The target is the abasic site processing protein from the Bacteroidota/Chlorobiota group; the sequence shown may be just one of its domains.

Target sequence: MCGRFTITADKVDFILKRFQAELAPDFRDYKPRYNAAPAQFVPGIVSKEDGKRYLTNVFWGLTPPWAEKEGSKFSTQINIRDDTVARNKFFRALLLRNRCVFVADGFYEWQAPKESGKKPLPKGVRKTPHRIFLKDNEIFPLAGLWRMKEEGKKSILTGAIITTGPNELLKPIHNRMPVILDDKALKEWLDPAYEDFDKLKAYLRPFPESKMKAQVVSTAVNNARIDSPELIRPV

The binder is a small three-helix protein, and this is the first template: LEKFMKTFEELMEIYIRALRNGQTKKAKALGKTMTALFKNAQDNVPEDGRDELFDFEAKQVEKLLKVREEVEELRKAQ

Modelled complex:
């Protein structure tokens, strides 16, 4: 699963320029994130019917419509597998109408020891955290789906990151990776009028490993309460 | 983790039955219990168990989504 990422740009303007986006009216105080985690508000981009892209706060935890009414928040999703999107009617509908991106410049994955064929790992054996990012340190979009959650009088934009199988860089580290969109895919992904399901589904693929790097980082990242620049330094 | 998954699956069967029978109060109460159990599992799972828990969650959600489609179709037939 993809459960941690970074967006470390010093200024929100870099994000707005990268995606040709505007600030949503309710967007609050941007700050760099070195350890973004589930059940937090994180920066994401959605398109509105005016054709414009908006940087907004996304609650990382997509909540199905029945979860509020039936008390079933256990059905909240932080990741959605590419194959689940393809075969499930609820997620297929979101793929057609409710696309977003999460804004990142890196993500974390934990590498099991080389004897990882023996699961579960012994108690006390730690996995090695890696930060994975683009070679040019570019900000990149993580493909996501969103849904509005009504909670009393509040409306919350909830979202989940789409995952796919690993590329050759990720294979020794983890068996899944988030879907990163290139600029061609991003254009159609954020176009609210774009409805070609087969093309949208085809964008749910591993990003080219030749453009990416992975670096071992401090196990301090394991504590989701730590959010400091030291987390992205290689060890 | 195995004990949690077995318990959760048993609760899921009861939850699904409540949904099919229109037992809204029972389903809501059970769903809150299942949510608390799942959150506790998420908070306490070791790093090497996170992917297994996630795969389990994905399977349980798929099961629930199929039942939701069934219930929605019955509602539309009225």
């Amino acid at each position: 699963m993809c459960g941690r990422f970074t967006i470390t740009a010093d200024k929100v303007d870099f994000i707005l320029k990268r995606f040709q986006a505007e600030l949503a009216p309710d967007f609050r105080d941007y700050k760099p994130r070195y350890n973004a985690a589930p059940a937090q508000f994180v920066p994401g981009i959605v398109s509105k019917e005016d054709g414009k892209r908006y940087l907004t706060n996304v609650f990382w935890g997509l909540t199905p419509p029945w979860a509020e009414k039936e008390g079933s928040k256990f059905s909240t999703q932080i990741n959605i597998r590419d194959d689940t999107v393809a075969r499930n009617k609820f997620f297929r509908a979101l793929l057609l109408r409710n696309r977003c991106v999460f804004v990142a410049d890196g993500f974390y994955e934990w590498q099991a020891p080389k004897e990882s064929g023996k699961k579960p790992l012994p108690k006390g054996v730690r996995k090695t955290p890696h930060r994975i990012f683009l070679k040019d340190n570019e900000i990149f979009p993580l493909a996501g789906l969103w849904r509005m959650k009504e909670e009393g009088k509040k409306s919350i934009l909830t979202g989940a990151i789409i995952t796919t199988g690993p590329n050759e860089l990720l294979k020794p580290i983890h068996n899944r990776m988030p879907v990163i969109l290139d600029d061609k895919a991003l254009k159609e992904w954020l176009d609210p009028a774009y409805e070609d399901f087969d093309k949208l589904k085809a964008y749910l693929r591993p990003f080219p490993e030749s453009k990416m790097k992975a670096q071992v980082v401090s196990t301090a990242v394991n504590n989701a309460r730590i959010d400091s620049p030291e987390l992205i330094r290689p060890v | 983790l195995e004990k949690f998954m077995k318990t959760f699956e048993e609760l899921m069967e009861i939850y699904i039955r409540a949904l099919r029978n229109g037992q809204t109060k029972k389903a809501k109460a059970l769903g809150k219990t299942m949510t608390a159990l799942f959150k506790n599992a998420q908070d306490n799972v070791p790093e090497d168990g996170r992917d297994e828990l996630f795969d389990f969650e994905a399977k349980q959600v798929e099961k629930l989504l199929k039942v939701r489609e069934e219930v929605e179709e019955l509602r539309k037939a009225q």

Nobody has made or tested any of these binders: every structure here is computed, and every effect on binding is a prediction.

What happens when helix 3 of the binder takes three edits at once, A58E, K59E and L65M? The mutant comes out ahead of the starting design in the prediction, and it becomes the template. Ala58 has no steady contact with the target, whereas Glu58 rests against the target's Arg81, a pairing of opposite charges that plausibly helps. Residue 59 touches nothing steadily before or after. Leu65 already sits against the target's Trp66, Asn88 and Phe91, and Met65 keeps all three while adding Phe90. The edits arrive together, so their shares in the gain can't be separated.

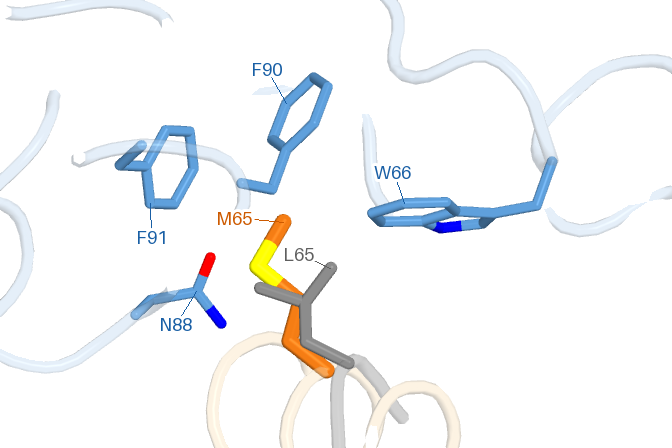
L65M on helix 3, with the old side chain in gray, the new one in orange and the target's Trp66, Asn88, Phe90 and Phe91 in blue. Only one of the repeated predictions is pictured each time, with dashes for its possible hydrogen bonds; some don't hold up in repeat predictions, and the text doesn't count them.

Can a binder residue that holds the target through its backbone still matter for its side chain? K32E, on helix 2, puts this to the test. The edit is predicted to improve binding, and Glu32 joins the template. The backbone hydrogen bonds between residue 32 and the target's Gly71 are the same before and after, so they don't account for the gain. Further away, the binder's Leu19 now touches Glu70 and its Glu47 forms a salt bridge with Arg126, while Arg50 and Asp51 each lose a contact with Met1. One possible reason is charge: the target has lysines near this site, at 69 and 73, and an acidic side chain should sit more easily near them than a basic one.

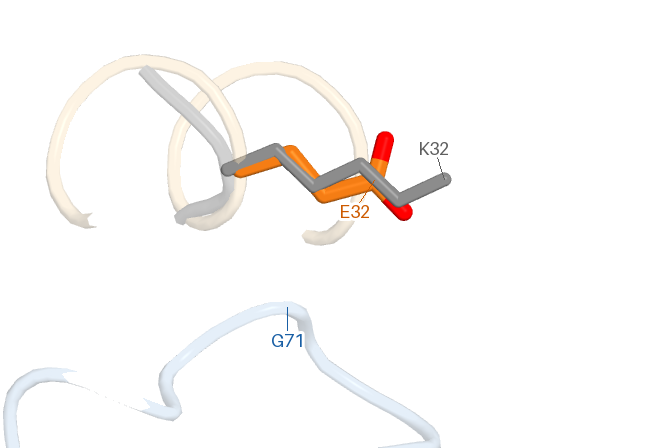
K32E on helix 2, beside the target's Gly71.

Next come three edits in three parts of the binder: L19F on helix 1, E47Q in the loop before helix 3, and E58P on helix 3. How does the template take them? Predicted binding is sharply reduced, and the template stays as it was. The model finds no placement for this mutant that can be trusted, so there are no new contacts to read. In the template, Leu19 touches Glu70, Glu47 pairs with Arg126 and hydrogen-bonds to Asn222, and Glu58 lies against Arg81. Proline tends to disrupt helices, which makes E58P a reasonable suspect, but nothing here isolates it.

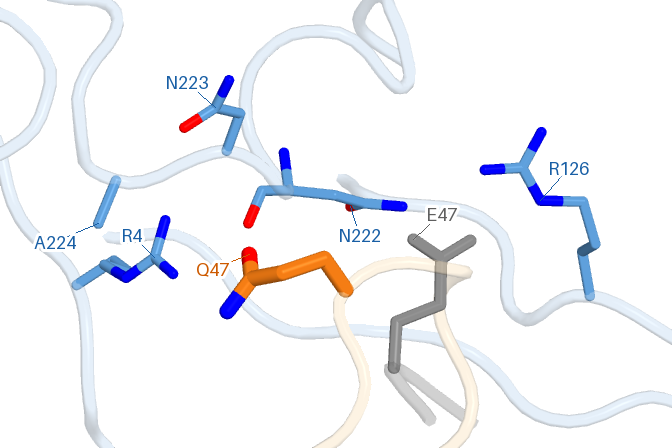
E47Q, with the mutant laid onto the earlier design's pose, near the target's Arg4, Arg126, Asn222, Asn223 and Ala224.

What if positions 19 and 47 both become tyrosine, L19Y and E47Y, while Leu64 on helix 3 becomes serine, L64S? This mutant falls far behind the template in the prediction and is not carried forward. Again the computed complex gives no dependable pose. Leu64 normally lies against the target's Phe74, and a small polar serine offers that ring much less greasy surface. E47Y also removes the negative charge that faces Arg126. Either loss could contribute, and the trial can't say which matters more.

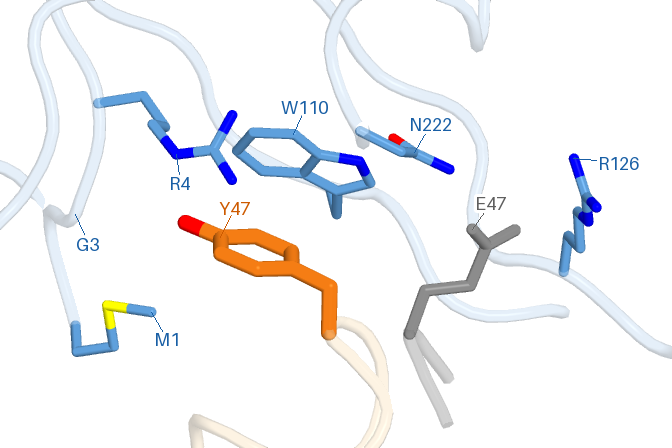
E47Y in the loop before helix 3, near the target's Met1, Gly3, Arg4, Trp110, Arg126 and Asn222.

Does the binder gain from less charge and more hydrophobic surface, with M12L on helix 1 and E62Y and K76L on helix 3? The three edits together are predicted to weaken binding greatly, and the template holds its place. Once more no reliable pose emerges. Before the edits, Met12 rests on Phe74, Glu62 forms a salt bridge with Arg87, and Lys76 sits near Lys89, a neighbor of like charge. Tyrosine can't replace the salt bridge at position 62, which may be part of the trouble, though the other two edits are not cleared.

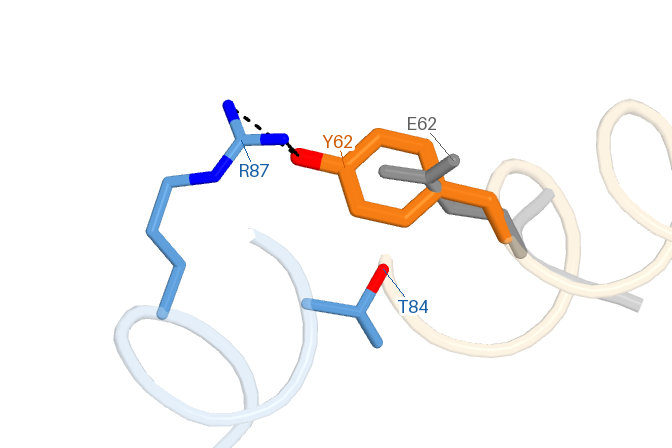
E62Y on helix 3, facing the target's Thr84 and Arg87.

Position 62 can also change while keeping its charge. What does E62D do on helix 3 when it comes with G49N in the loop before that helix? The pair is predicted to strengthen binding, and both edits enter the template. Asp62 keeps the salt bridge with Arg87 despite its shorter side chain. Gly49 has no steady contact, but Asn49 lies against Pro120 and its side chain hydrogen-bonds to the backbone of Leu121. Nearby, Glu47 switches its salt bridge from Arg126 to Arg4, and Asp48 gains contacts with Arg126 and Lys127. The new contacts at 49 are the likelier source of the gain, although the two edits are never separated.

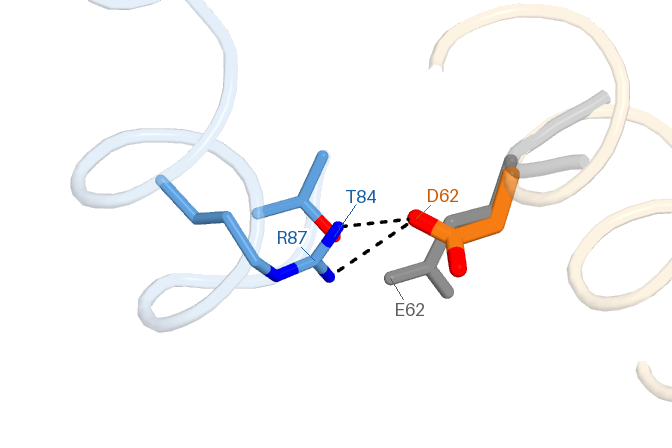
E62D on helix 3, with the target's Thr84 and Arg87.

Would an aromatic ring serve better than a lysine on helix 2, beside the target's Lys69 and Glu70? K28Y, made alone, asks exactly that. Predicted binding is reduced, and the template keeps Lys28. The local picture doesn't explain it: Tyr28 still covers Lys69 and Glu70 and even reaches Gly71, and the binder's Tyr15 gains a hydrogen bond to Ser72. The one loss listed is Leu19's contact with Glu70, which seems a thin basis for the whole result.

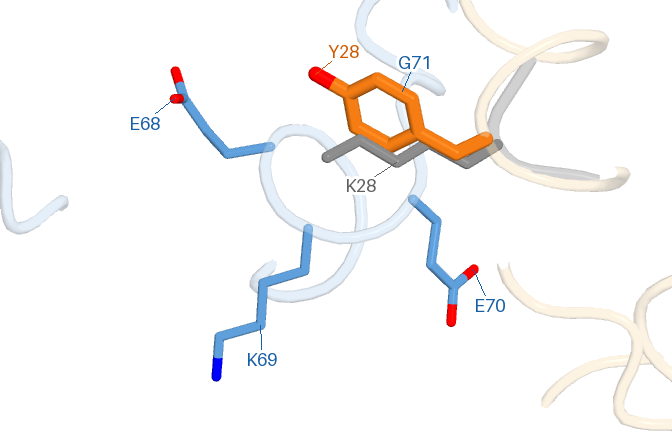
K28Y on helix 2, against the target's Glu68, Lys69, Glu70 and Gly71.

Lys66 on helix 3 sits near the target's Arg87, positive beside positive. Does K66N relieve the strain? The mutant comes out behind in the prediction, so Lys66 stays. Asn66 makes no steady contact with the target, and simple charge reasoning would have favored the edit. Two contacts vanish elsewhere, Leu19 with Glu70 and Asp51 with His174, but the contacts offer no clear reason for the drop.

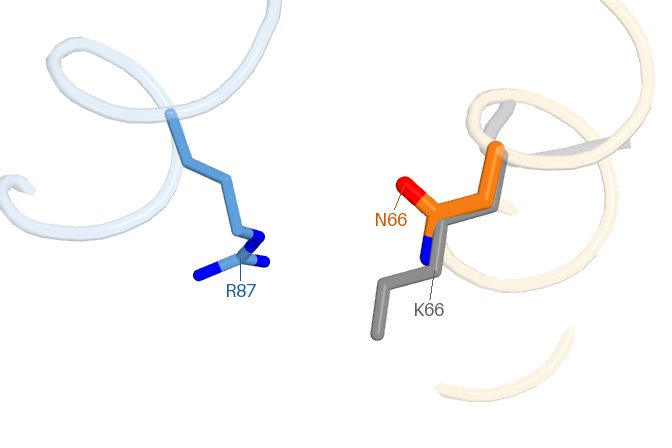
K66N on helix 3, near the target's Arg87.

How much does it matter that residue 54, on helix 3, is greasy? F54Q swaps the ring for a polar chain of moderate length. The edit is predicted to impair binding, and Phe54 remains in the template. Gln54 still touches the same two residues, Met1 and Ile78, so the number of partners isn't the issue. Both are hydrophobic, and a polar glutamine probably suits them less well than phenylalanine. Met65 also loses its contact with Phe90.

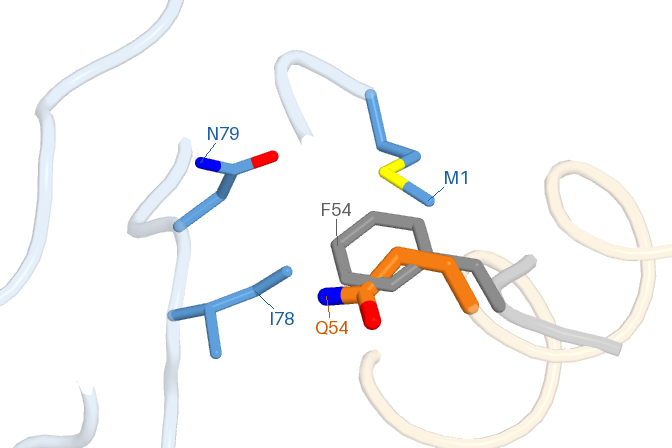
F54Q on helix 3, beside the target's Met1, Ile78 and Asn79.

Can Glu69 on helix 3 be shortened to aspartate, E69D, with its charge intact? This edit is predicted to weaken binding, and the template is unchanged. Glu69 hydrogen-bonds to Asn88 and to the backbone of Lys89; Asp69 merely rests against Lys89. The likely reason is length, since the shorter side chain keeps the charge but not the hydrogen bonds. Asp48, in the distant loop, also loses its backbone hydrogen bond to Lys127.

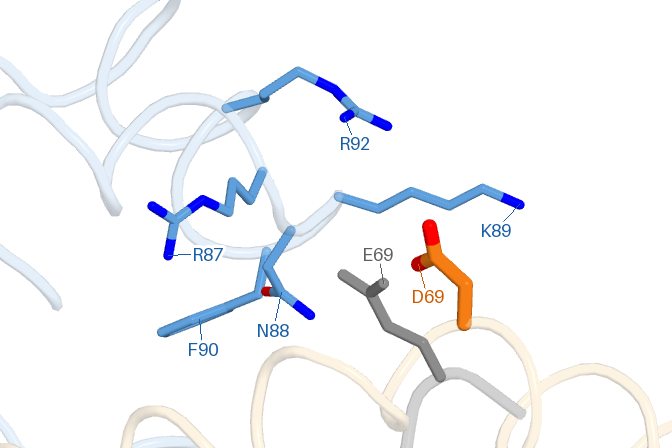
E69D on helix 3, with the target's Arg87, Asn88, Lys89, Phe90 and Arg92.

Valine and threonine are nearly the same size, so what does V61T change on helix 3? The mutant falls behind the template in the prediction, and Val61 is kept. Val61 sits snugly against the target's Ser75 and Gln77, while Thr61 makes only marginal contact with them and with Phe74. Trading a methyl group for a hydroxyl makes the side chain more polar, which may be what loosens the fit.

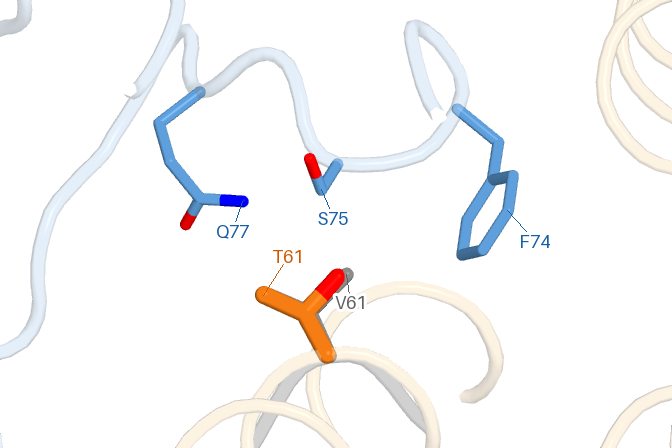
V61T on helix 3, near the target's Phe74, Ser75 and Gln77.

What do F8H on helix 1 and E52D at the start of helix 3 do together? Predicted binding is greatly reduced, and neither edit is carried forward. His8 still lies on Phe74, as Phe8 does. The change at 52 is plainer: Glu52 packs against Pro120 and forms a salt bridge with Lys127, whereas Asp52 only grazes that area and the salt bridge is gone. Met34 also leaves Phe74, and Thr35 loses one of its backbone hydrogen bonds there. The shorter acid at 52 may well contribute, but the histidine can't be ruled out.

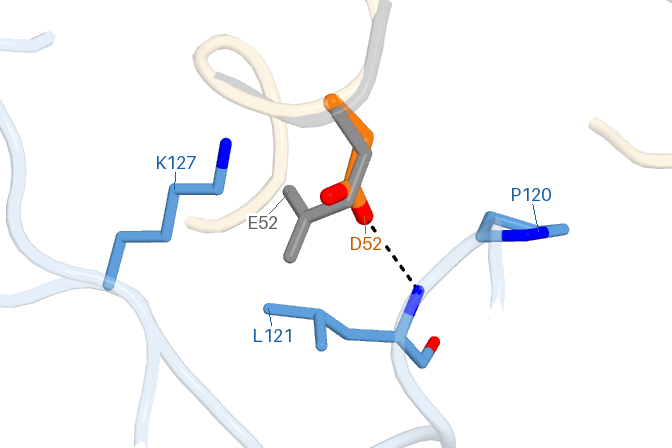
E52D on helix 3, with the old binder laid onto the new pose, near the target's Pro120, Leu121 and Lys127.

Does K28Y fare differently in company, with F4M on helix 1 and E57N on helix 3? This mutant is predicted to improve binding, and it becomes the new template. Tyr28 makes the same contacts as it did alone, with Lys69, Glu70 and Gly71. Residue 4 has no steady contact either way. At 57, a glutamate that hardly meets the target gives way to an asparagine that hydrogen-bonds to Gln77 and to the backbone of Phe74. Tyr15 gains a hydrogen bond to Glu70, and Val61 now reaches Phe74. Since K28Y alone did worse on the same template, the gain must depend on the other edits, and the new bonds at 57 are a plausible source.

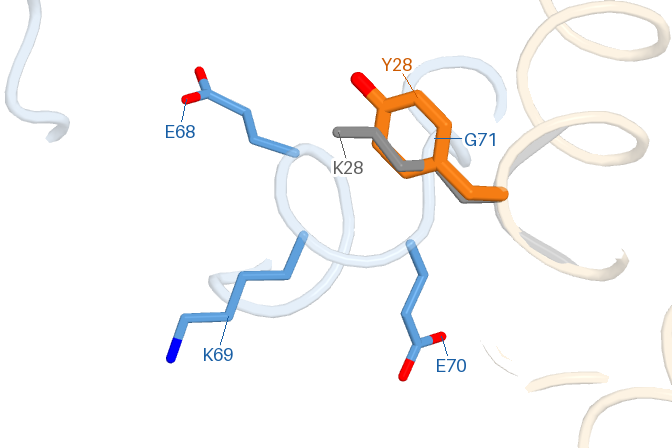
K28Y on helix 2, in the mutant that also carries F4M and E57N, with the target's Glu68, Lys69, Glu70 and Gly71.

How far can helix 3 be altered at once? N57Q, M65E and R68Y change three of its contact residues. The mutant comes out far behind in the prediction, and the template stands. Gln57 keeps a hydrogen bond to the backbone of Phe74 but loses the one to Gln77. Glu65 holds on to Trp66 alone, giving up Asn88, Phe90 and Phe91. Tyr68 touches Trp66 and Glu70, without arginine's salt bridge to Glu70. A charged side chain among aromatic rings is a likely problem, though the three effects are mixed.

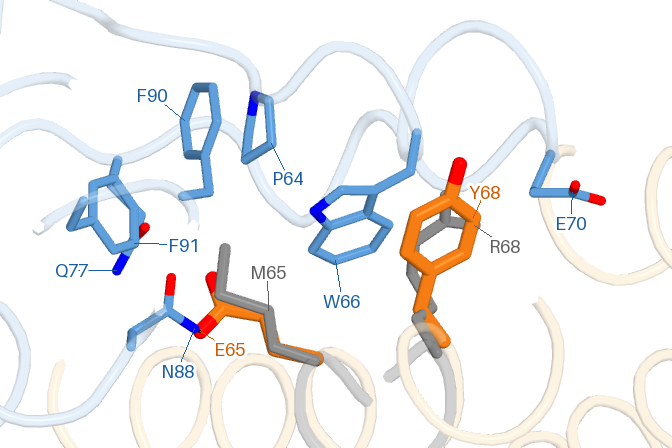
M65E and R68Y on helix 3, with the target's Pro64, Trp66, Glu70, Gln77, Asn88, Phe90 and Phe91.

K66N returns on the new template, now with Q23D in the loop between helices 1 and 2. Does the pair change anything? Predicted binding is essentially unchanged, so the template stays as it is. Residue 23 has no steady contact before or after, and Asn66 only brushes Arg87. With so little altered at the interface, a flat result is unsurprising. It also leaves the cost of losing Lys66 less certain than the earlier trial suggested.

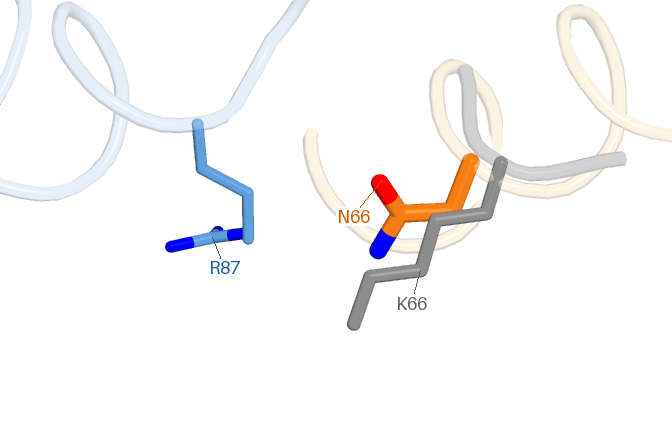
K66N on helix 3, in the mutant that also carries Q23D, near the target's Arg87.

Is the longer acid at 69 still needed now that the template has changed? E69D is made again, alone. It is again predicted to weaken binding, and Glu69 stays. As before, the hydrogen bond to the backbone of Lys89 gives way to simple contact with that residue. Asn49 also loses its contact with Pro120. The repeat supports the same inference, that aspartate is too short here.

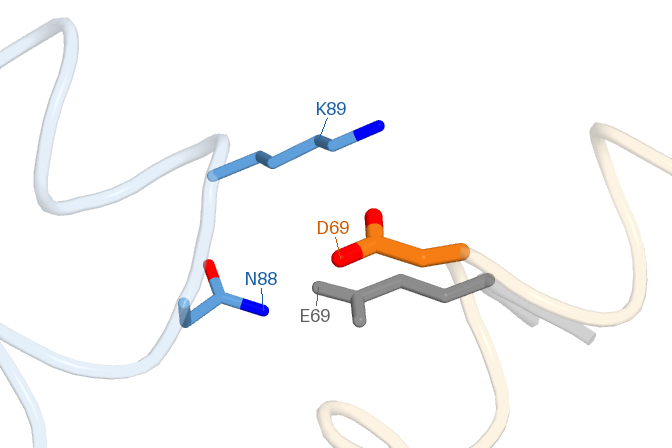
E69D on helix 3, made on the later template, with the target's Asn88 and Lys89.

Gly31 on helix 2 lies close to the target's Glu70, Gly71, Ser72 and Phe74, barely meeting them. What does a long, positive side chain do there, in G31K? Predicted binding drops heavily, and the template keeps its glycine. Lys31 does find partners: it hydrogen-bonds to the backbone of Glu70 and lies against Glu70 and Ser72. But Tyr28 loses Lys69 and Glu70, and Met12 loses Phe74. The added bulk probably displaces neighbors that were well placed.

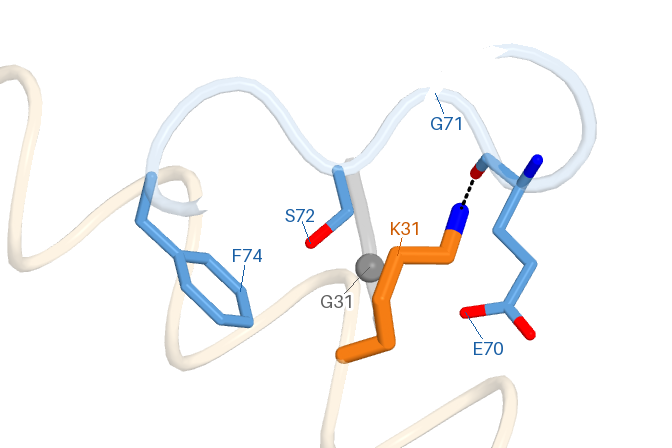
G31K on helix 2, against the target's Glu70, Gly71, Ser72 and Phe74.

Can helix 3 accept a smaller greasy residue at 54 and an aromatic one at 68, F54L with R68Y? The pair is predicted to impair binding, and the template is kept. Leu54 still touches Met1 but no longer Ile78, perhaps because it is smaller than phenylalanine. Tyr68 keeps Trp66 and Glu70 and gains a hydrogen bond to Ser72, but the salt bridge to Glu70 is gone. Tyr15 also loses its hydrogen bond to Glu70. Which edit costs more remains open.

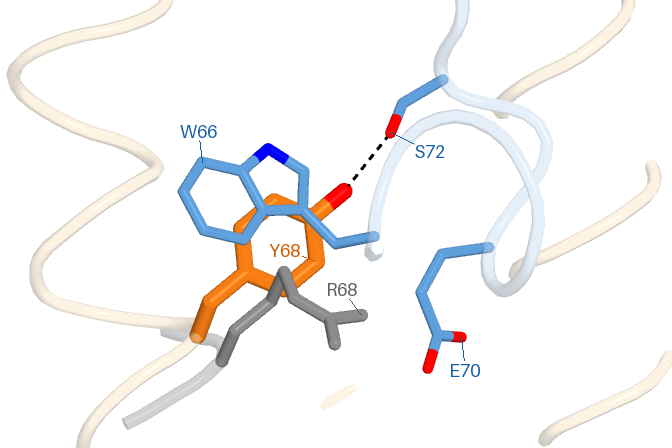
R68Y on helix 3, in the mutant that also carries F54L, with the target's Trp66, Glu70 and Ser72.

The best design overall is therefore the mutant that brought in F4M, K28Y and E57N, on top of A58E, K59E, L65M, K32E, G49N and E62D. It is predicted to bind far better than the starting design.

Final sequence: LEKMMKTFEELMEIYIRALRNGQTKKAYALGETMTALFKNAQDNVPEDNRDELFDFNEEQVDKLMKVREEVEELRKAQ

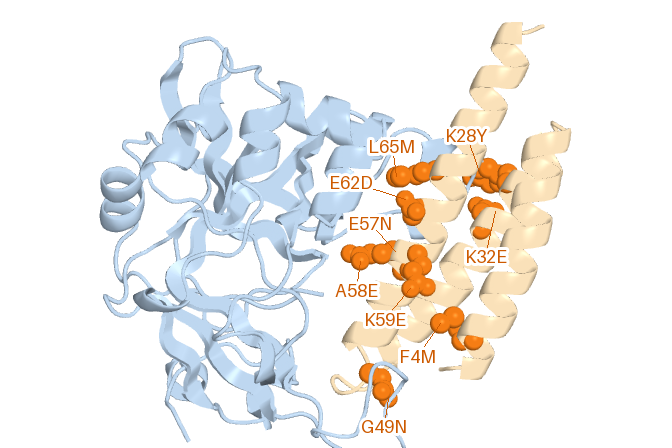
The whole final complex, with the target in pale blue, the binder in pale orange, and the side chains that differ from the start shown as orange spheres.

What, then, does this target want from a binder? The predictions favor a greasy patch around the target's Phe74, supplied by Phe8, Met12, Met34, Val61 and Leu64. Val61 has the clearest support, since even threonine costs something there. Position 65 needs a flexible hydrophobic chain such as methionine to meet Trp66, Phe90 and Phe91, and acid looks like a poor choice. Position 54 favors a large hydrophobic residue against Met1 and Ile78; glutamine does worse alone, and leucine does worse in company.

Around these contacts, the predictions favor charges matched to the target's and side chains of the right length. Position 69 wants glutamate rather than aspartate, while 62 accepts aspartate opposite Arg87. Glutamate at 52 and arginine at 68 look worth keeping for their salt bridges, though they were changed only alongside other residues. Asparagine at 49 and 57 seems to add useful hydrogen bonds, with the same caution. Glutamate suits position 32, and glycine should stay at 31, where lysine does badly. Tyrosine at 28 depends on its company, and Lys66 is better left alone unless there is a reason to change it. Above all, the predictions warn against proline within helix 3, polar or charged residues in the greasy patches, and bulk where the helices already sit close to the target.